The starting design is a 79-residue minibinder that lays its first helix and three strands against a largely helical face of its target, a DUF6922 domain-containing protein from Clostridia. None of the binders here has been made or assayed, so structures and outcomes alike are predictions.

Target sequence: MKLPEDFKILFKNYNFEMLDTEKHKELIIKTVLANGNWEHIEKLFTFYSSNEIKDVFLKDFYGARELPIPTIYLWGSIFLDEKEYWEYRNMRSKMNLVEKWKQTRKIHK

Starting binder sequence: MLKFTKKEEKELKERIRELAKKIFANRPDVKYKIYKDETEEGDAVVLEFKLGKRKVKIYILKEEDGKHLKTYAEVEPLN

Predicted complex (target, then binder):
């Protein structure tokens, strides 16, 4: 099935007319979760089940982790189990502290 | 501060309820609340629920342009 025209803005780097909801499921879900507005999200859940969307999210989270940090914060709060969610949040907090420390040293130069 | 009209609030709550039904379609044990709240950034409609030992509040607000919606989550541990 083809995507509605209001999705075209999300797929500028692709041949939009060739995108198919069955063939390009992972690409479509990842792109909409990363860059879609609320209306795009609402429509995404009409094309795919919650489990299909969750599976794609988890595949990215445990794989290449290409989804943006805000996307992981939001959808991770729903899809991740308790341990994984807090481990991710703690890891992000720790990385921010290291970056702050590096910036402080630059200022004193 | 950006606000929702009563019509916009009602319509947004209905949209969020329909989406929540889909999000939790395979988790009928999850109970959720949908309510309006006021934040420092403006009016929000909140989708609130508990999963395991965490309480999740998803805030849906108007963007600065007044045309689009933005979202973020607040998550707190439960005892």
């Amino acid at each position: 099935m083809k995507l509605p025209e209001d999705f075209k803005i999300l797929f500028k780097n692709y041949n939009f007319e060739m995108l198919d909801t069955e063939k390009h499921k992972e690409l479509i879900i990842k792109t909409v979760l990363a860059n879609g507005n609320w209306e795009h999200i609402e429509k995404l859940f009409t094309f795919y089940s919650s489990n299909e969307i969750k599976d794609v999210f988890l595949k990215d989270f445990y794989g290449a982790r290409e989804l943006p940090i805000p996307t992981i914060y939001l959808w991770g709060s729903i899809f991740l189990d308790e341990k994984e969610y807090w481990e991710y949040r703690n890891m992000r907090s720790k990385m921010n502290l290291v970056e702050k420390w590096k910036q402080t040293r630059k200022i004193h130069k | 501060m950006l606000k929702f009209t009563k019509k916009e609030e009602k319509e947004l709550k209905e949209r969020i309820r329909e989406l929540a039904k889909k999000i939790f379609a395979n988790r009928p044990d999850v109970k959720y609340k949908i309510y309006k709240d006021e934040t420092e950034e403006g009016d929000a409609v909140v989708l609130e629920f508990k999963l395991g030992k965490r309480k999740v509040k998803i805030y849906i607000l108007k963007e600065e342009d007044g045309k689009h919606l933005k979202t973020y989550a607040e998550v707190e541990p439960l005892n």

The binder's Ile16, Leu19, Ile60, Leu69 and Thr71 gather around target Trp38. From the binder's helix, Arg15 forms salt bridges with target Glu39 and Glu42, while Leu19, Lys22 and Ile23 cover target Phe45. The strands cross the target from Leu74 to Trp86. Each step mutates the template, meaning the best design so far.

Problem: What follows from p.Leu69Lys, in the binder's fourth strand?

Solution: The mutation is predicted to be tolerated, and the template stays. Leucine rests against target Trp38, whereas lysine only grazes it, so this side-chain contact appears dispensable.

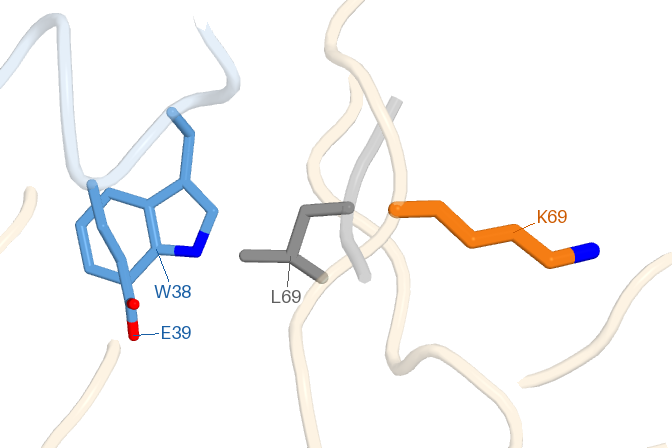
Binder p.Leu69Lys beside target Trp38 and Glu39, with the old side chain gray, the new one orange and target residues blue. Only one of the repeated predictions is pictured each time, with dashes for its possible hydrogen bonds; a bond that most other predictions lack is treated as absent in the text.

Problem: How does p.Leu19Arg + p.Phe49Pro fare, altering the first helix and second strand?

Solution: Predicted binding is greatly reduced, and neither mutation is kept. Binder Arg19 still meets target Trp38 and Glu42, and hydrogen-bonds to the latter's backbone, but loses leucine's contact with Phe45. Binder Pro49 gives up a faint contact with target Ile78. A charge in a nonpolar patch and a proline in a strand could each be costly; this step cannot separate them.

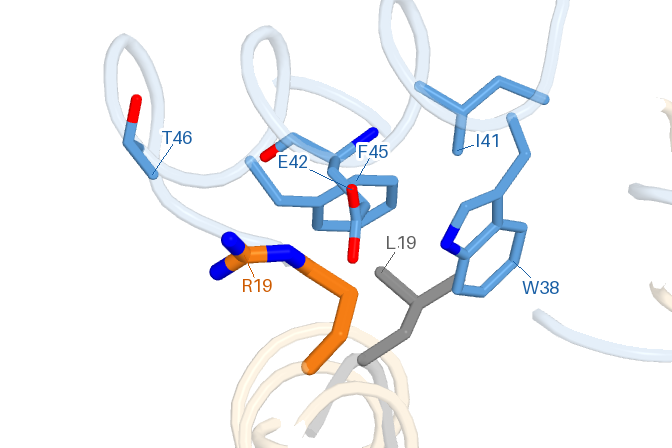
Binder p.Leu19Arg with target Trp38, Glu42 and Phe45.

Problem: What does p.Val75Met do in the fourth strand?

Solution: It is predicted to be damaging, so valine remains. Both side chains lie against target Tyr85 and Trp86, but with methionine present, binder Arg54 loses its hydrogen bonds to the backbone of target Ser77 and Leu80. The longer side chain may unsettle that arginine.

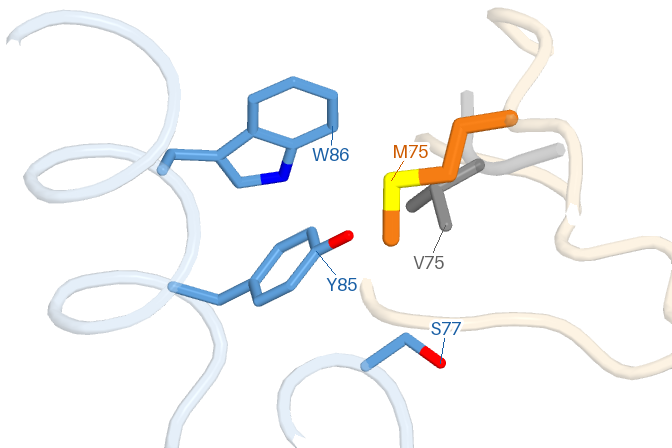
Binder p.Val75Met with target Ser77, Tyr85 and Trp86.

Problem: What happens when p.Leu51Glu puts a charge on the second strand?

Solution: Predicted binding is essentially unchanged, and the template keeps leucine. Its packing against target Ile78 gives way to glancing contacts with Ile78 and Leu80, and the salt bridge from binder Arg54 to target Glu82 disappears. Neither interaction seems essential here.

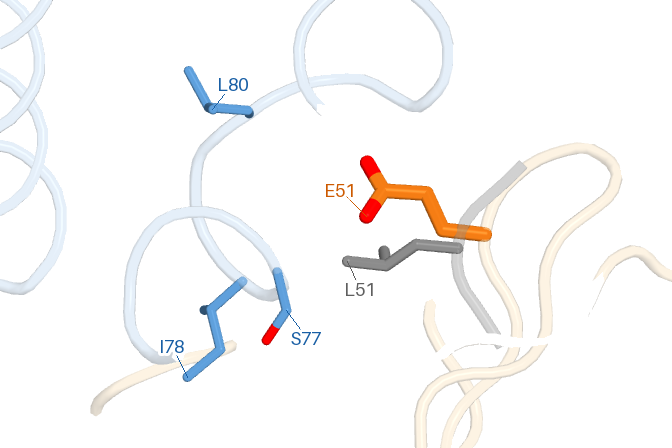
Binder p.Leu51Glu with target Ser77, Ile78 and Leu80.

Problem: What comes of p.Asn26Met + p.Arg54Trp, in the loop after the helix and in the third strand?

Solution: Predicted binding is reduced, and the pair is dropped. Binder Met26 trades a hydrogen bond to target Asn51 for packing against Ser50, Asn51 and Lys54. Binder Trp54 lies against target Tyr85, Trp86 and Arg89, but lacks arginine's salt bridge to Glu82 and its bonds to the Ser77 and Leu80 backbone. Losing those backbone bonds is a plausible cost, though either mutation could be responsible.

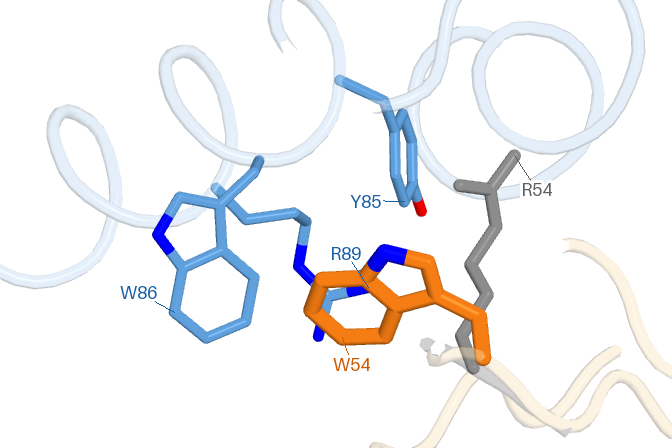
Binder p.Arg54Trp with target Tyr85, Trp86 and Arg89, the old binder overlaid on the new pose.

Problem: How does the design respond to p.Lys22Ile + p.Asn26Asp, in the helix and the following loop?

Solution: Predicted binding is improved, and this becomes the template. Binder Ile22 covers target Phe45 as lysine did, while Asp26 only skims target Asn51, losing the hydrogen bond. Farther away, the backbone of binder Leu69 gains hydrogen bonds to target Glu39 and the backbone of Trp38. The binder may seat itself better, but neither mutation can take the credit alone.

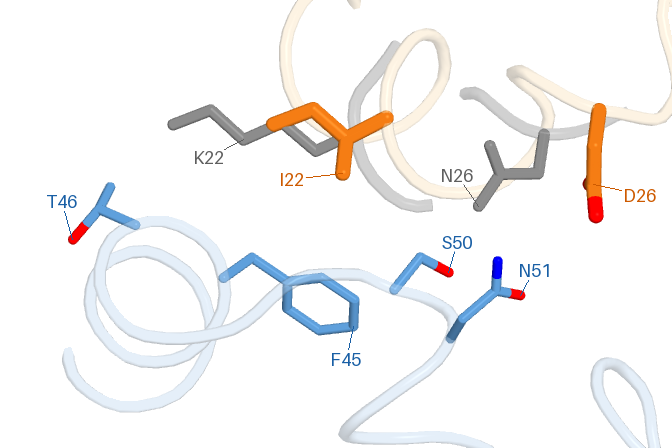
Binder p.Lys22Ile + p.Asn26Asp with target Phe45, Ser50 and Asn51.

Problem: What is the effect of p.Leu19Tyr + p.Leu51Ser, in the helix and second strand?

Solution: The pair is predicted to be severely damaging and is discarded. Binder Tyr19 touches target Trp38 and Ile41 but leaves Phe45. Binder Ser51 exchanges packing against target Ile78 for a hydrogen bond to the Ser77 backbone, and binder Arg54 loses its bonds to the target backbone. Since position 51 accepts glutamate, suspicion falls on replacing Leu19, although that change is not isolated.

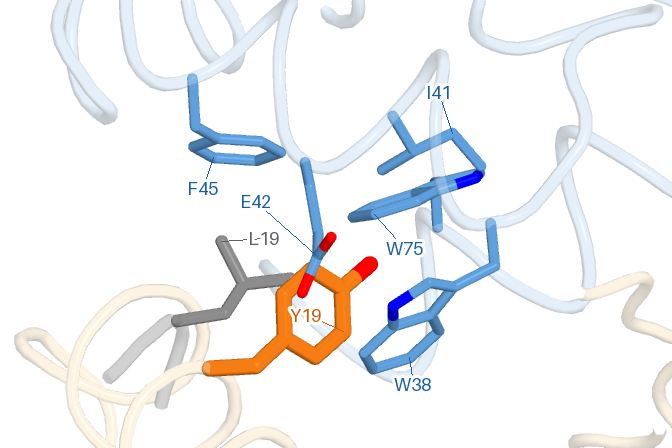
Binder p.Leu19Tyr with target Trp38, Ile41 and Phe45.

Problem: What does an aromatic ring do in the helix, with p.Ile23Phe?

Solution: It is predicted to be tolerated, and isoleucine stays. The ring keeps the contacts with target Phe45 and Trp75 and reaches Ile78, which binder Phe49 now leaves. One contact may simply stand in for the other.

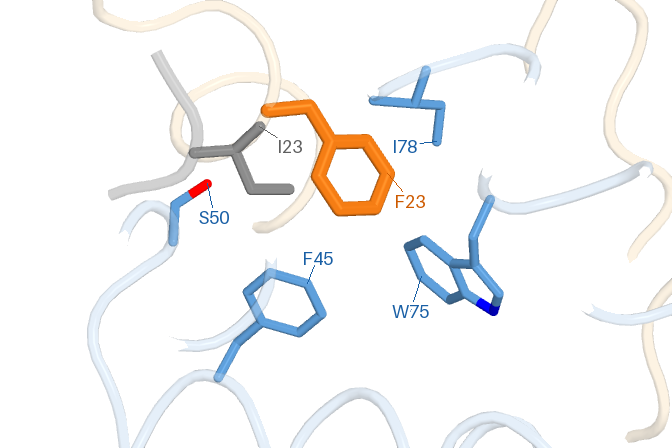
Binder p.Ile23Phe with target Phe45, Trp75 and Ile78.

Problem: How does p.Tyr72Ile fare in the fourth strand?

Solution: Predicted binding is reduced, so tyrosine is retained. Tyrosine only brushes target Leu74, while isoleucine settles against target Arg105. These contacts do not explain the decline.

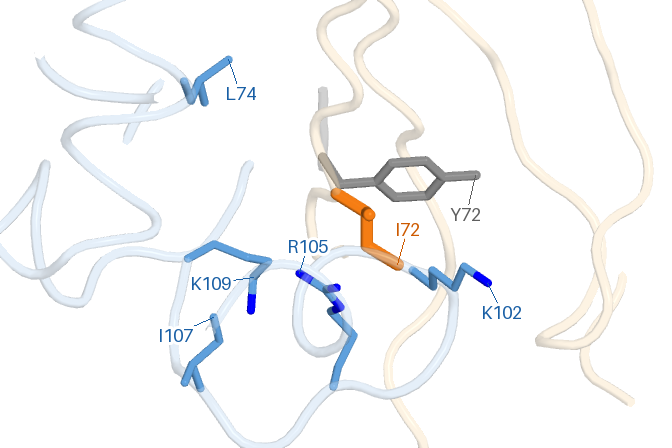
Binder p.Tyr72Ile with target Leu74 and Arg105.

Problem: What follows from p.Ile60Leu + p.His68Lys, in the third strand and the loop after it?

Solution: Predicted binding is about unchanged, and neither is adopted. Binder Leu60 meets target Trp38 as isoleucine does, and Lys68 loses histidine's faint contacts with target Asn37 and Glu39. Binder Leu69 loses its backbone hydrogen bonds while the Ile23 backbone regains one to target Ser50, so gains and losses may cancel.

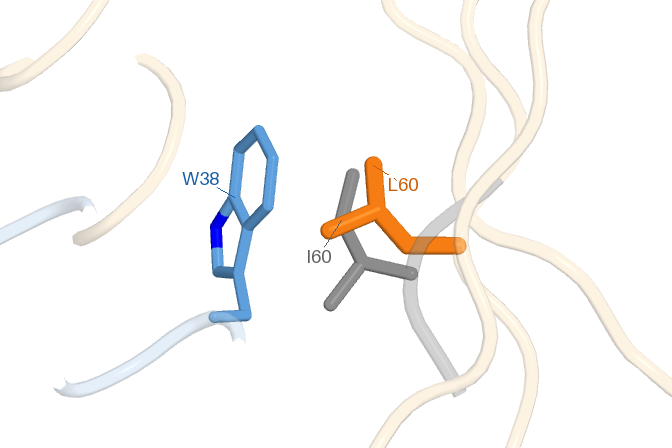
Binder p.Ile60Leu with target Trp38.

Problem: What does p.Pro77Lys do near the end of the fourth strand?

Solution: It is predicted to be advantageous and enters the template. Lysine lies against target Trp86 just as proline does, so the contacts offer no explanation. One possibility is that the strand benefits from losing proline, which restricts the backbone and lacks an amide hydrogen.

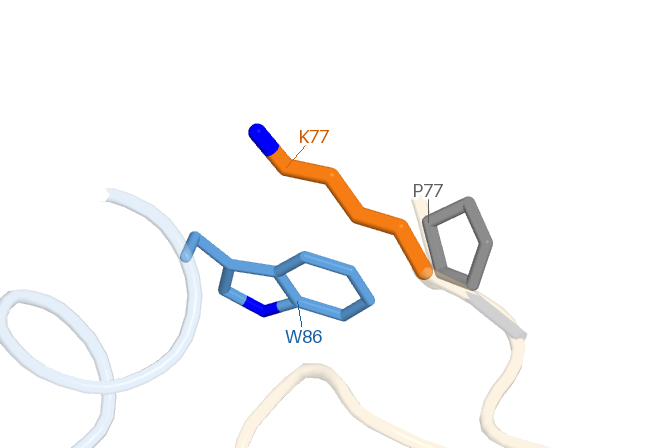
Binder p.Pro77Lys with target Trp86.

Problem: What happens with p.Asp26Ser, in the loop after the helix?

Solution: Predicted binding is reduced, and aspartate stays. Serine makes a hydrogen bond to target Asn51 that aspartate lacks, but binder Arg27 now sits near the like-charged target Lys54, and binder Leu69 loses its bond to target Glu39. Aspartate's negative charge may suit these positive surroundings better than a neutral side chain does.

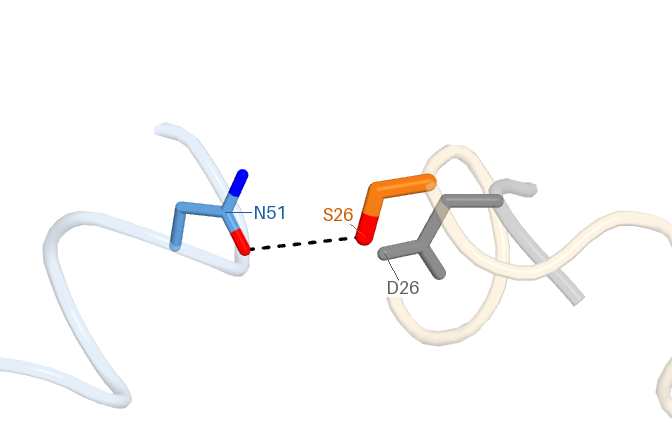
Binder p.Asp26Ser with target Asn51.

Problem: What comes of p.Phe4Leu + p.Tyr72Phe, in the amino-terminal loop and fourth strand?

Solution: Together they are predicted to be damaging, and both are dropped. Binder position 4 has no lasting contact with the target either way, and Phe72 loses tyrosine's light touch on target Leu74. The effect may be indirect, as binder Leu69 loses its backbone bonds and Arg27 approaches target Lys54.

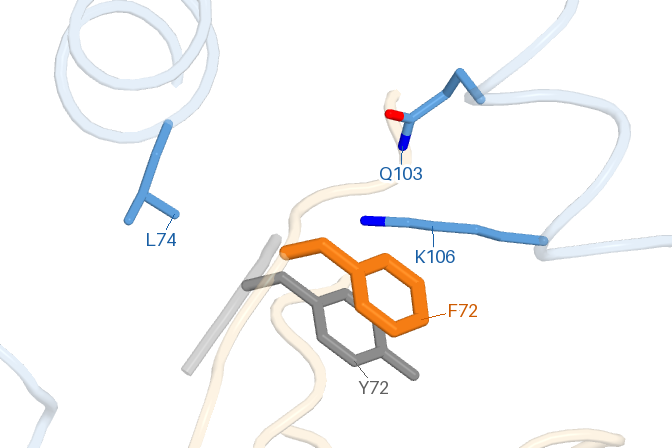
Binder p.Tyr72Phe with target Leu74, Gln103 and Lys106.

Problem: How does the design respond to p.Ile60Trp in the third strand?

Solution: Predicted binding is reduced, leaving the template as it is. The new ring still contacts target Trp38, but that residue loses its packing with binder Ile16 and its backbone bond with binder Leu69. Tryptophan is probably too bulky where isoleucine or leucine fits.

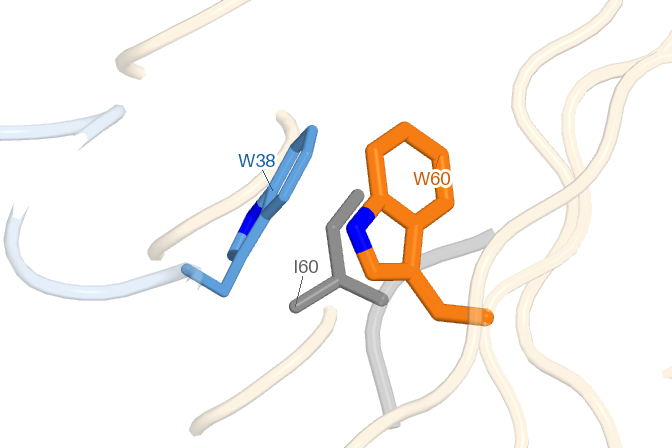
Binder p.Ile60Trp with target Trp38.

Problem: What is the effect of p.Thr71Phe in the fourth strand?

Solution: Predicted binding is improved, giving a new template. Threonine touches only target Trp38, whereas phenylalanine spans Asn37, Trp38, Ile41 and Leu74. Binder Ile58 also comes against target Trp38. The ring appears to fill a largely nonpolar space between target helices that small, polar threonine leaves open.

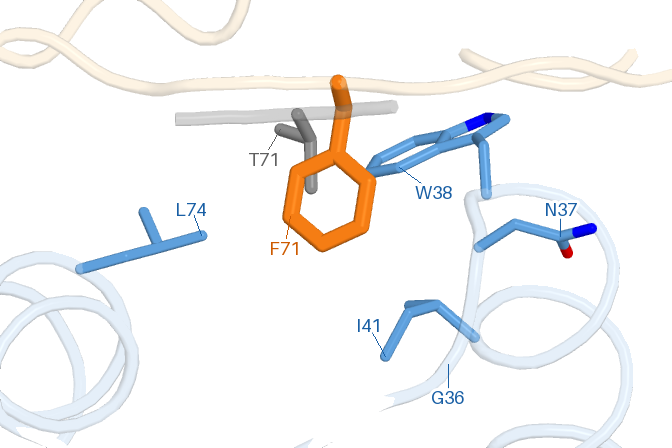
Binder p.Thr71Phe with target Asn37, Trp38, Ile41 and Leu74.

Problem: How does p.Ile22Lys + p.Val75Ile fare, in the helix and fourth strand?

Solution: The pair is predicted to be tolerated but is not carried forward. The restored binder Lys22 keeps the contact with target Phe45, presumably through its hydrocarbon stem. Binder Ile75 adds target Tyr73 to valine's contacts with Ser77 and Tyr85.

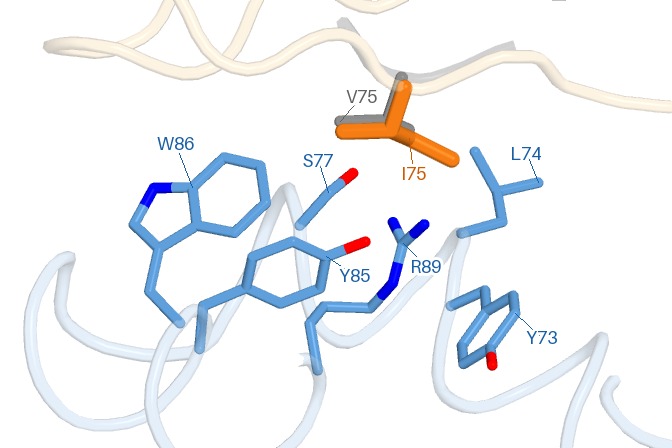
Binder p.Val75Ile with target Tyr73, Ser77 and Tyr85.

Problem: And what does p.Val75Ile do alone?

Solution: Predicted binding is again about unchanged, and valine stays. The added contact with target Tyr73 recurs without evident benefit. Comparison with the previous step suggests that lysine and isoleucine serve similarly at binder position 22, which points tentatively to Asp26 as the source of the earlier paired gain.

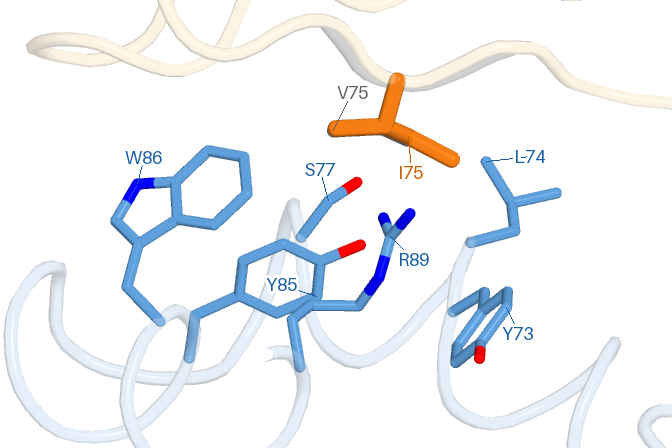
Binder p.Val75Ile with target Tyr73, Ser77, Tyr85 and Trp86.

Problem: What follows from p.Ala73Leu, also in the fourth strand?

Solution: The mutation is predicted to be damaging and is not kept. Leucine retains alanine's contact with target Leu74 and adds target Tyr73, but binder Arg54 and Val75 both lose their packing against target Ser77. The extra bulk may displace these neighbours.

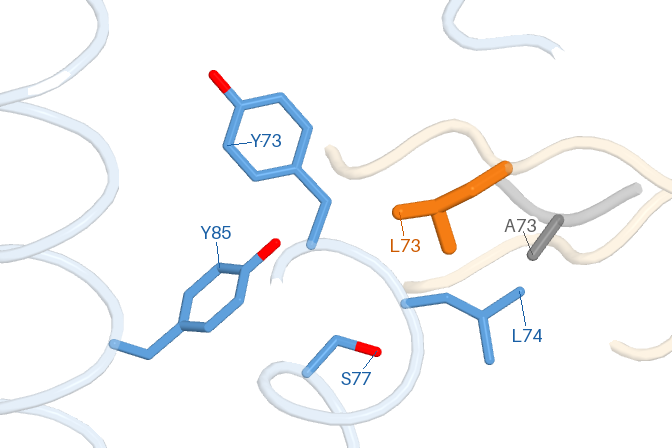
Binder p.Ala73Leu with target Tyr73, Leu74 and Ser77.

The best design overall carries p.Lys22Ile + p.Asn26Asp + p.Thr71Phe + p.Pro77Lys. Its predicted binding is greatly improved over the start, and its interface is modelled with confidence.

Final binder sequence: MLKFTKKEEKELKERIRELAKIIFADRPDVKYKIYKDETEEGDAVVLEFKLGKRKVKIYILKEEDGKHLKFYAEVEKLN

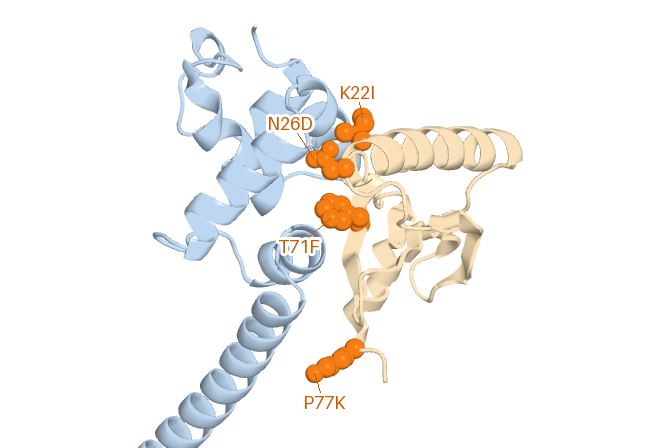
The whole final complex, with the target pale blue, the binder pale orange and side chains that differ from the start as orange spheres.

Against this target, the predictions favor a fitted nonpolar surface around target Trp38 and Phe45: phenylalanine at binder position 71, leucine at 19, medium aliphatic side chains at 58 and 60, and isoleucine or phenylalanine at 23. Toward target Tyr85 and Trp86, they favor binder Arg54 bonded to the target backbone, a small residue at 73, valine or isoleucine at 75, and lysine over proline at 77. Aspartate is preferred at binder position 26 and tyrosine at 72, despite little direct contact, while 22, 51 and 69 can accept a charged side chain.

The predictions disfavor tryptophan at binder position 60, leucine at 73 and methionine at 75, each of which keeps its own contacts while neighbours lose theirs. On the less certain evidence of paired mutations, they also argue against replacing binder Leu19 or Arg54, or putting proline into the second strand.